User: What chemical problem does this site on a halobacterial PD(D/E)XK endonuclease domain-containing protein pose for a minibinder?

Target: MDDMNNSSRQGEKSELAVASELMEKGFGVSFPFGHDHQYDLIVDMDGALYRIQVKTAKHEEGNRYYIQANANHYDKKYVDLLAGYLEKKATFFIPIDEASGKRQRVTFTDLDQMGPKVNQQRSNHISKYRFGQAIRRV

Starting binder: MPLRPSTTAVKKGKNLIVTVTANRKLDYTASLFKGIELLAEKKLKFVKKTKSGDYVYQAKIPIKQKAVAIVRARDKNSGKGGVAASAYQ

In silico complex, binder last:
């Protein structure tokens, strides 16, 4: 079991990290058993259930990060959110109907350099995709 | 048959006792997190079968701080499985 390939183990770690964060916020989290699901977990938000596909985030360039998630591969009937996990650093959540193209990108900009009021919403800044903000648009 | 798990995590002394009761015999592993950082991981051991036919698995995991415990199930034949196991100390 511990001898699984690194990408499979990293994917499991990413799913669990997202689950842990949601549980600490007080939400129920469920995992589908088996295979062939378009999502990795379900969050229960006061009785409302949302399905989440989790991806490990990768660094692109500068403060830009992405998940390899082709929007055309997801049916909105079966997935509500795409989540990204940046190892030990951050999570982000993208409503499925806001996904486009082959990669979903966010910026993890140093807010001190930008200031608290300047342009956080442009360039797909990660603050737009924290769970509390993203879930309002599902 | 869908997996129907029930999970608890209870602190006893300096250890977290993670218990799963489920309708299937599978490989169960507990992962302990602080926020998004993995602290520890341990395979649960089979303990008993209940009168209702459920299987009980358990692990004793040393802890130094509050943690979220998540249990995952894996079916060795199908590969990736998932068990919703939330327990917070």

Advisor: The site mixes greasy and charged surfaces. A target helix displays Leu16 and Met23 among glutamates, beside a loop bearing Phe31 and Phe33, so a binder must cover hydrophobic groups without stranding charges. All structures and binding effects here are computed, not measured, and may be mistaken.

User: Binder Phe33 lies against target Leu16, Ala17 and Ser20, while Ala84 grazes target Val29 and Phe31. What do F33V and A84W do together?

Advisor: The mutant scores far below the starting design and has no reliable modelled pose. Valine may cover too little helix, or tryptophan may crowd the interface; the pair cannot separate these.

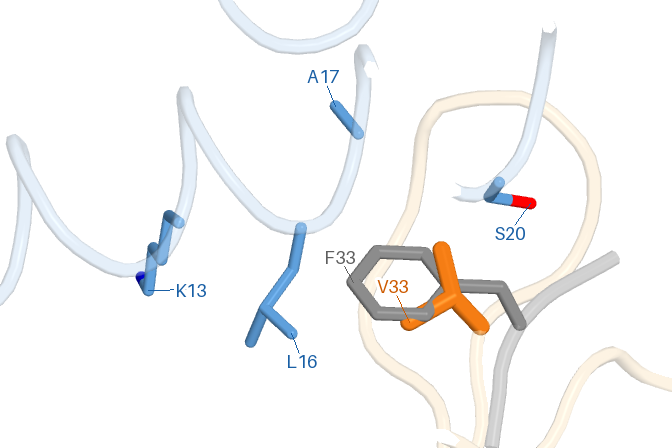
Binder F33V near target Leu16, Ala17 and Ser20, with the old side chain gray, the new one orange and target residues blue. Only one of the repeated predictions is pictured each time, with dashes for its possible hydrogen bonds; the discussion ignores those that don't recur across predictions.

User: And D27Y with I36V? Binder Asp27 has no steady contact. Ile36 touches target Glu21, Tyr85, Lys88, Lys89 and Ala90, and its backbone hydrogen-bonds to Tyr85.

Advisor: Predicted binding is weaker, and the binder's placement becomes uncertain. Shrinking a well-surrounded side chain is a plausible cause, though D27Y may contribute.

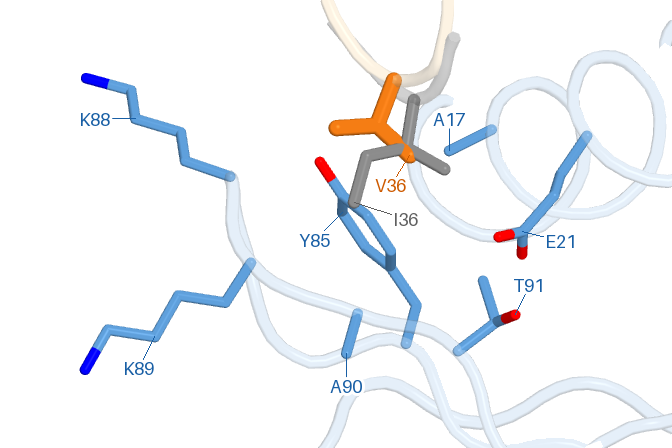
Binder I36V near target Glu21, Tyr85 and Lys88.

User: Binder Arg24 rests on target Phe33, and Arg74 forms a salt bridge with target Glu12. What about R24E plus R74K?

Advisor: The mutant scores level with the starting design, which stays. Lysine keeps the bridge, while Glu24 of the binder makes no steady contact. Binder Leu26 also leaves target Phe33, and other contacts shift, apparently at little net cost.

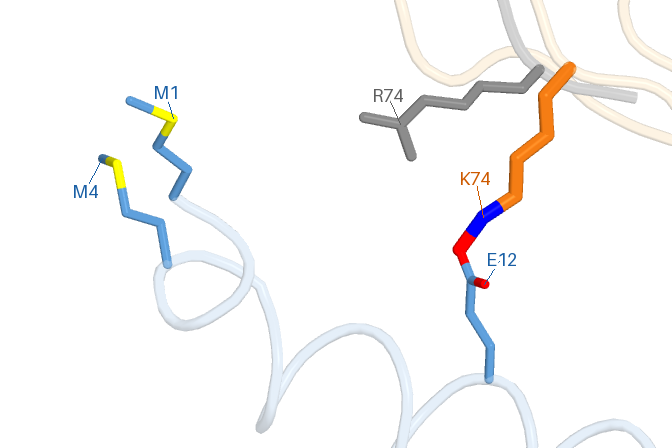
Binder R74K near target Glu12.

User: What does I36T alone do in that pocket by target Tyr85?

Advisor: It is expected to hurt, and no dependable pose emerges. Threonine is smaller and more polar than isoleucine, so the pocket probably prefers more hydrophobic bulk.

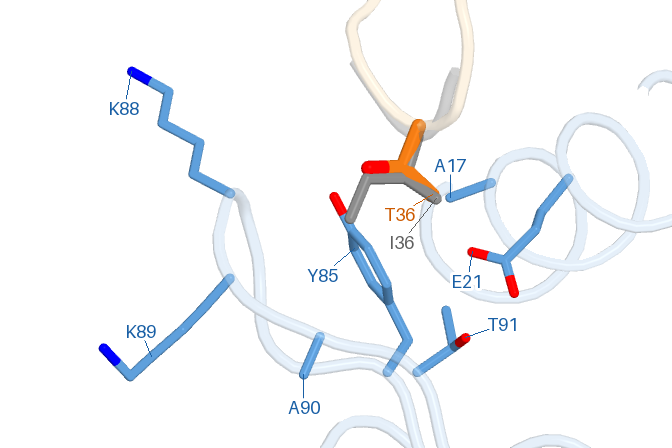
Binder I36T near target Ala17, Tyr85 and Ala90.

User: What about F33M with S78W? Binder Phe33 covers the helix around target Leu16, and Ser78 only brushes target His35.

Advisor: This pair comes out ahead in the prediction and becomes the best design so far. Met33 retains target Leu16 and Ser20, and Trp78 reaches target Phe33 and Gly34. Binder Ser31 and Val83 now meet target Leu16 and Phe31, respectively, though Ile36 loses its backbone hydrogen bond. Covering the aromatic loop may help, but neither substitution can be credited alone.

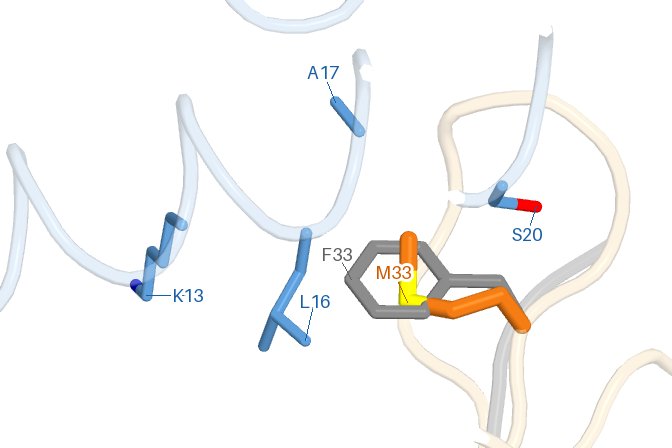
Binder F33M near target Leu16, Ala17 and Ser20.

User: With binder Val83 against target Phe31, how does V83K fare?

Advisor: It scores below the best design so far. Lysine hardly reaches the ring, so it probably gives up a hydrophobic contact without compensation.

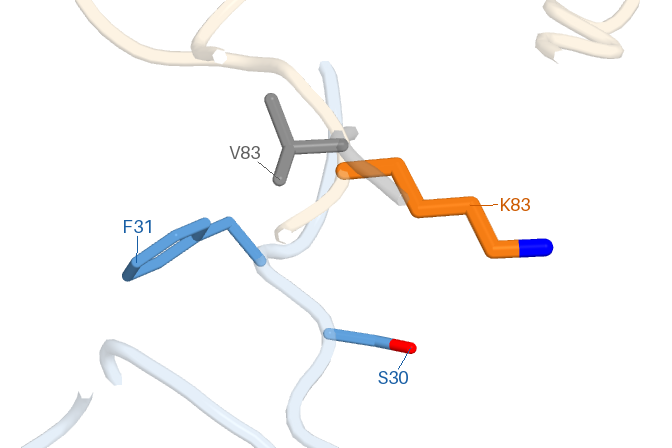
Binder V83K near target Ser30 and Phe31.

User: Binder Arg74 has no steady partner in the current design. What follows from R74S?

Advisor: Predicted binding is essentially unchanged, so arginine stays. Serine finds no partner either, suggesting that this position contributes little here.

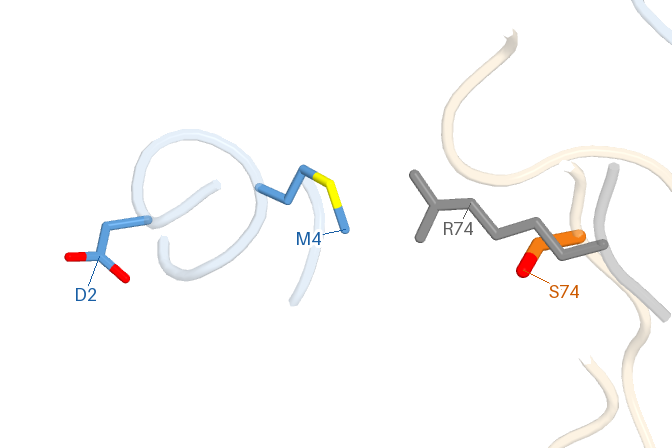
Binder R74S near target Asp2 and Met4.

User: Binder Ala85 touches target Met23. And A85E?

Advisor: The prediction is about even, and alanine is kept. Glutamate only skims Met23, but new contacts elsewhere, including a salt bridge from binder Arg72 to target Glu15, may offset that.

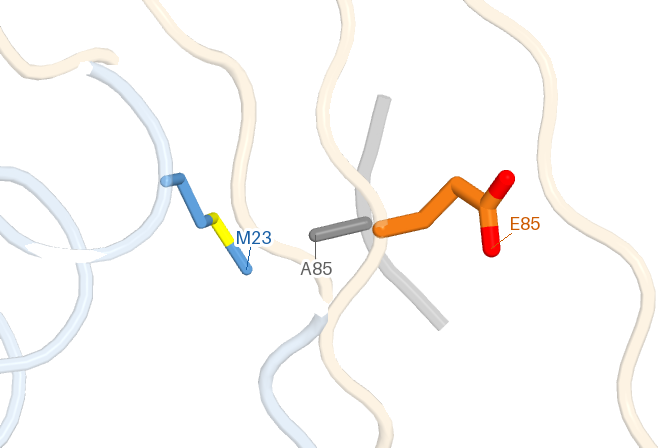
Binder A85E near target Met23.

User: What does M33V do, given that binder Met33 contacts target Leu16 and Ser20?

Advisor: It is predicted to weaken binding. Valine keeps Ser20 but loses Leu16, so it is probably too short. That also fits the earlier mutant containing F33V.

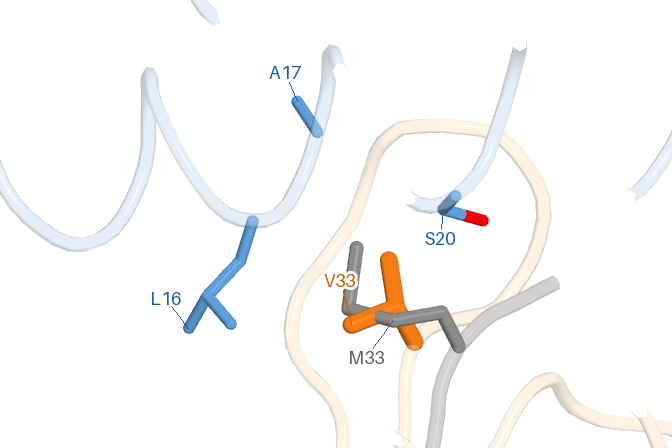
Binder M33V near target Leu16 and Ser20.

User: Binder Ala73 just grazes target Phe33. How about A73R?

Advisor: The mutant comes out behind in the prediction. Arginine makes fuller contact with Phe33, binder Arg72 switches from target Glu12 to Glu15, and binder Lys80 pairs with target Asp40. These contacts do not explain the decline.

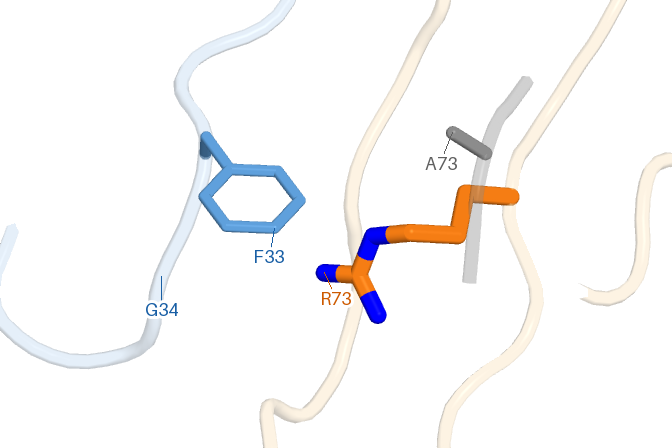
Binder A73R near target Phe33 and Gly34.

User: Binder Ser31 sits against target Leu16. What happens with S31Y?

Advisor: Predicted binding is much stronger, making this the best design so far. Tyrosine contacts the same leucine, and its ring probably buries more of it. Binder Arg72 also moves from target Glu12 to Glu15, away from the like charge of target Arg9. A73R causes that shift too yet scores lower, so the ring is the likelier explanation.

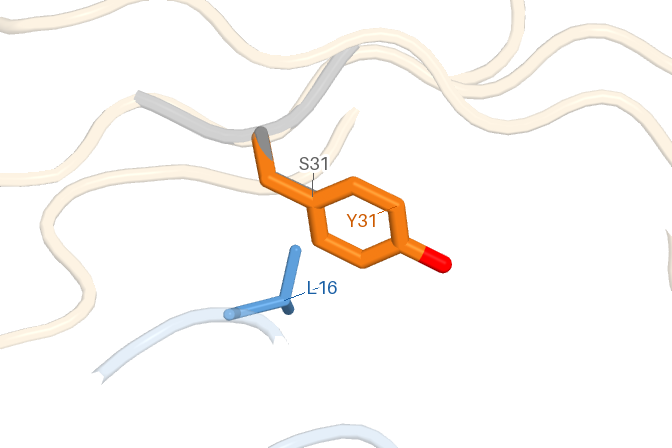
Binder S31Y near target Leu16.

User: And Y31L with K34Y? Binder Tyr31 covers target Leu16, while Lys34 lightly touches target Ser20 and Glu24.

Advisor: Together they are predicted to weaken binding sharply, leaving no trustworthy pose. Losing the ring could be responsible, but so could replacing a lysine beside an acidic residue.

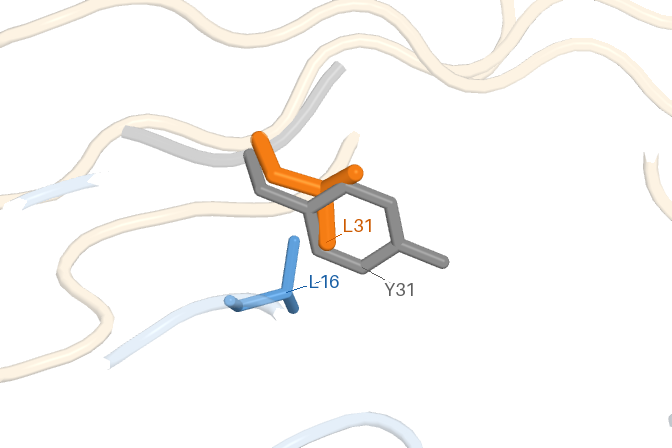
Binder Y31L near target Leu16.

User: Binder Glu41 forms a salt bridge with target Arg9. What is the effect of E41D?

Advisor: It is expected to hurt. Aspartate holds no steady contact: it has the same charge but is one carbon shorter, and probably cannot reach.

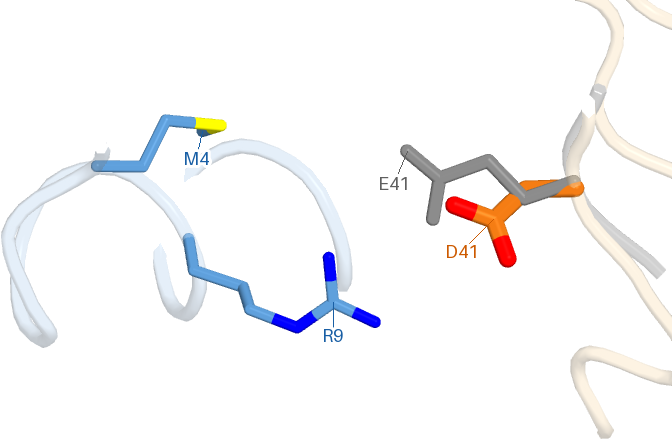
Binder E41D near target Met4 and Arg9.

User: Binder Ile36 currently touches target Ala17, Glu21, Tyr85, Lys88 and Lys89. What about I36F?

Advisor: The mutant scores above the best design so far and replaces it. Phenylalanine gives up Glu21 but adds target Ala90 and Thr91. It seems to fill the pocket more completely, consistent with the lower scores of the valine and threonine mutants.

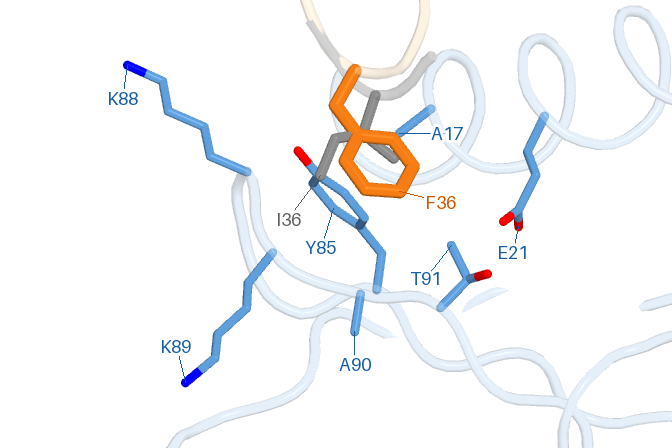
Binder I36F near target Tyr85, Ala90 and Thr91.

User: In this design, binder Val83 makes only glancing contact with target Phe31. How does V83K fare here?

Advisor: It scores about the same, so valine remains. This time lysine forms salt bridges with target Glu15 and Asp40. Those, and having less hydrophobic contact to lose, may explain why the earlier penalty disappears.

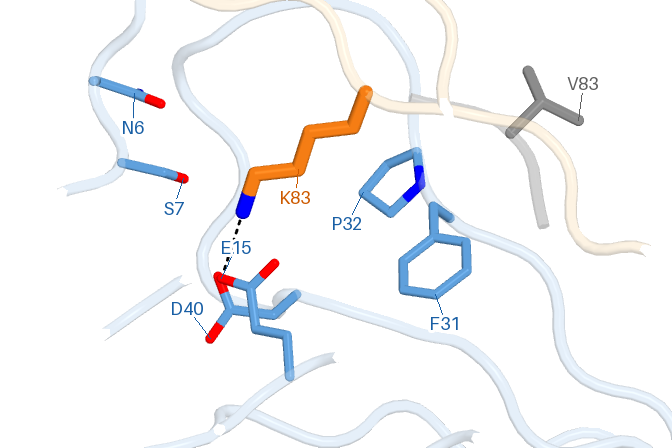
Binder V83K near target Glu15, Phe31 and Asp40, with the old binder laid onto the new pose.

User: Binder Phe36 is surrounded by target Ala17, Tyr85 and Lys88 through Thr91. And F36Y?

Advisor: Predicted binding holds steady, and phenylalanine is retained. Tyrosine keeps those contacts and adds hydrogen bonds to target Glu21 and the Thr91 backbone. These may only repay the cost of removing water from its hydroxyl.

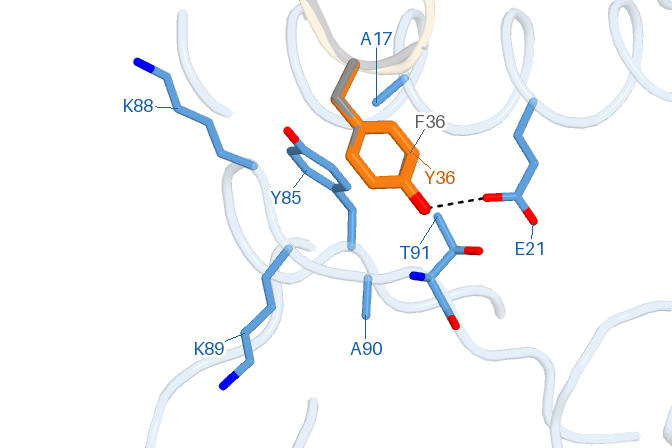
Binder F36Y near target Glu21, Tyr85 and Thr91.

User: Which design is best overall?

Advisor: The one carrying S31Y, F33M, I36F and S78W. It scores far above the starting design, with a confidently modelled interface.

Its sequence is: MPLRPSTTAVKKGKNLIVTVTANRKLDYTAYLMKGFELLAEKKLKFVKKTKSGDYVYQAKIPIKQKAVAIVRARDKNWGKGGVAASAYQ

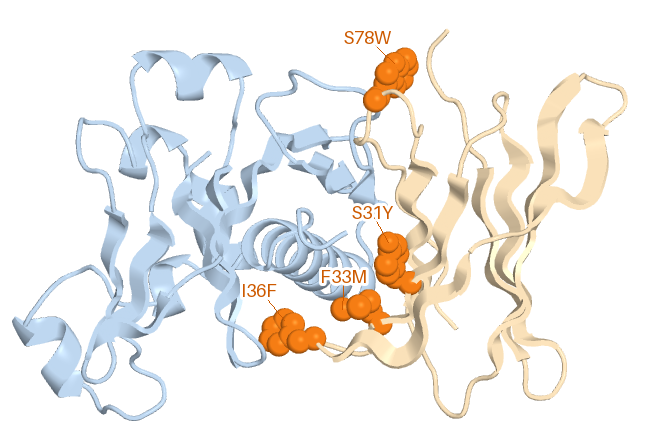
The final complex, with the target pale blue, the binder pale orange and side chains that differ from the start as orange spheres.

User: What does this target want from a binder?

Advisor: The predictions favor broad hydrophobic cover of the target helix. Tyrosine suits binder position 31, covering target Leu16 and, in the final model, hydrogen-bonding to target Glu12. Position 33 needs the reach of methionine or phenylalanine, and position 36 favors an aromatic ring in the pocket by target Tyr85. Binder Glu41 supplies an acid long enough to meet target Arg9.

The model also places binder Ile70 across the helix, Trp78 on target Phe33, Arg72 against target Glu15, and the Gly35 backbone in hydrogen bonds with target Ser20 and Glu24, though their individual contributions are untested.

The predictions argue against valine at binder position 33, small side chains at 36, aspartate at 41 and arginine at 73. Extra salt bridges or hydrogen bonds do not by themselves ensure stronger predicted binding.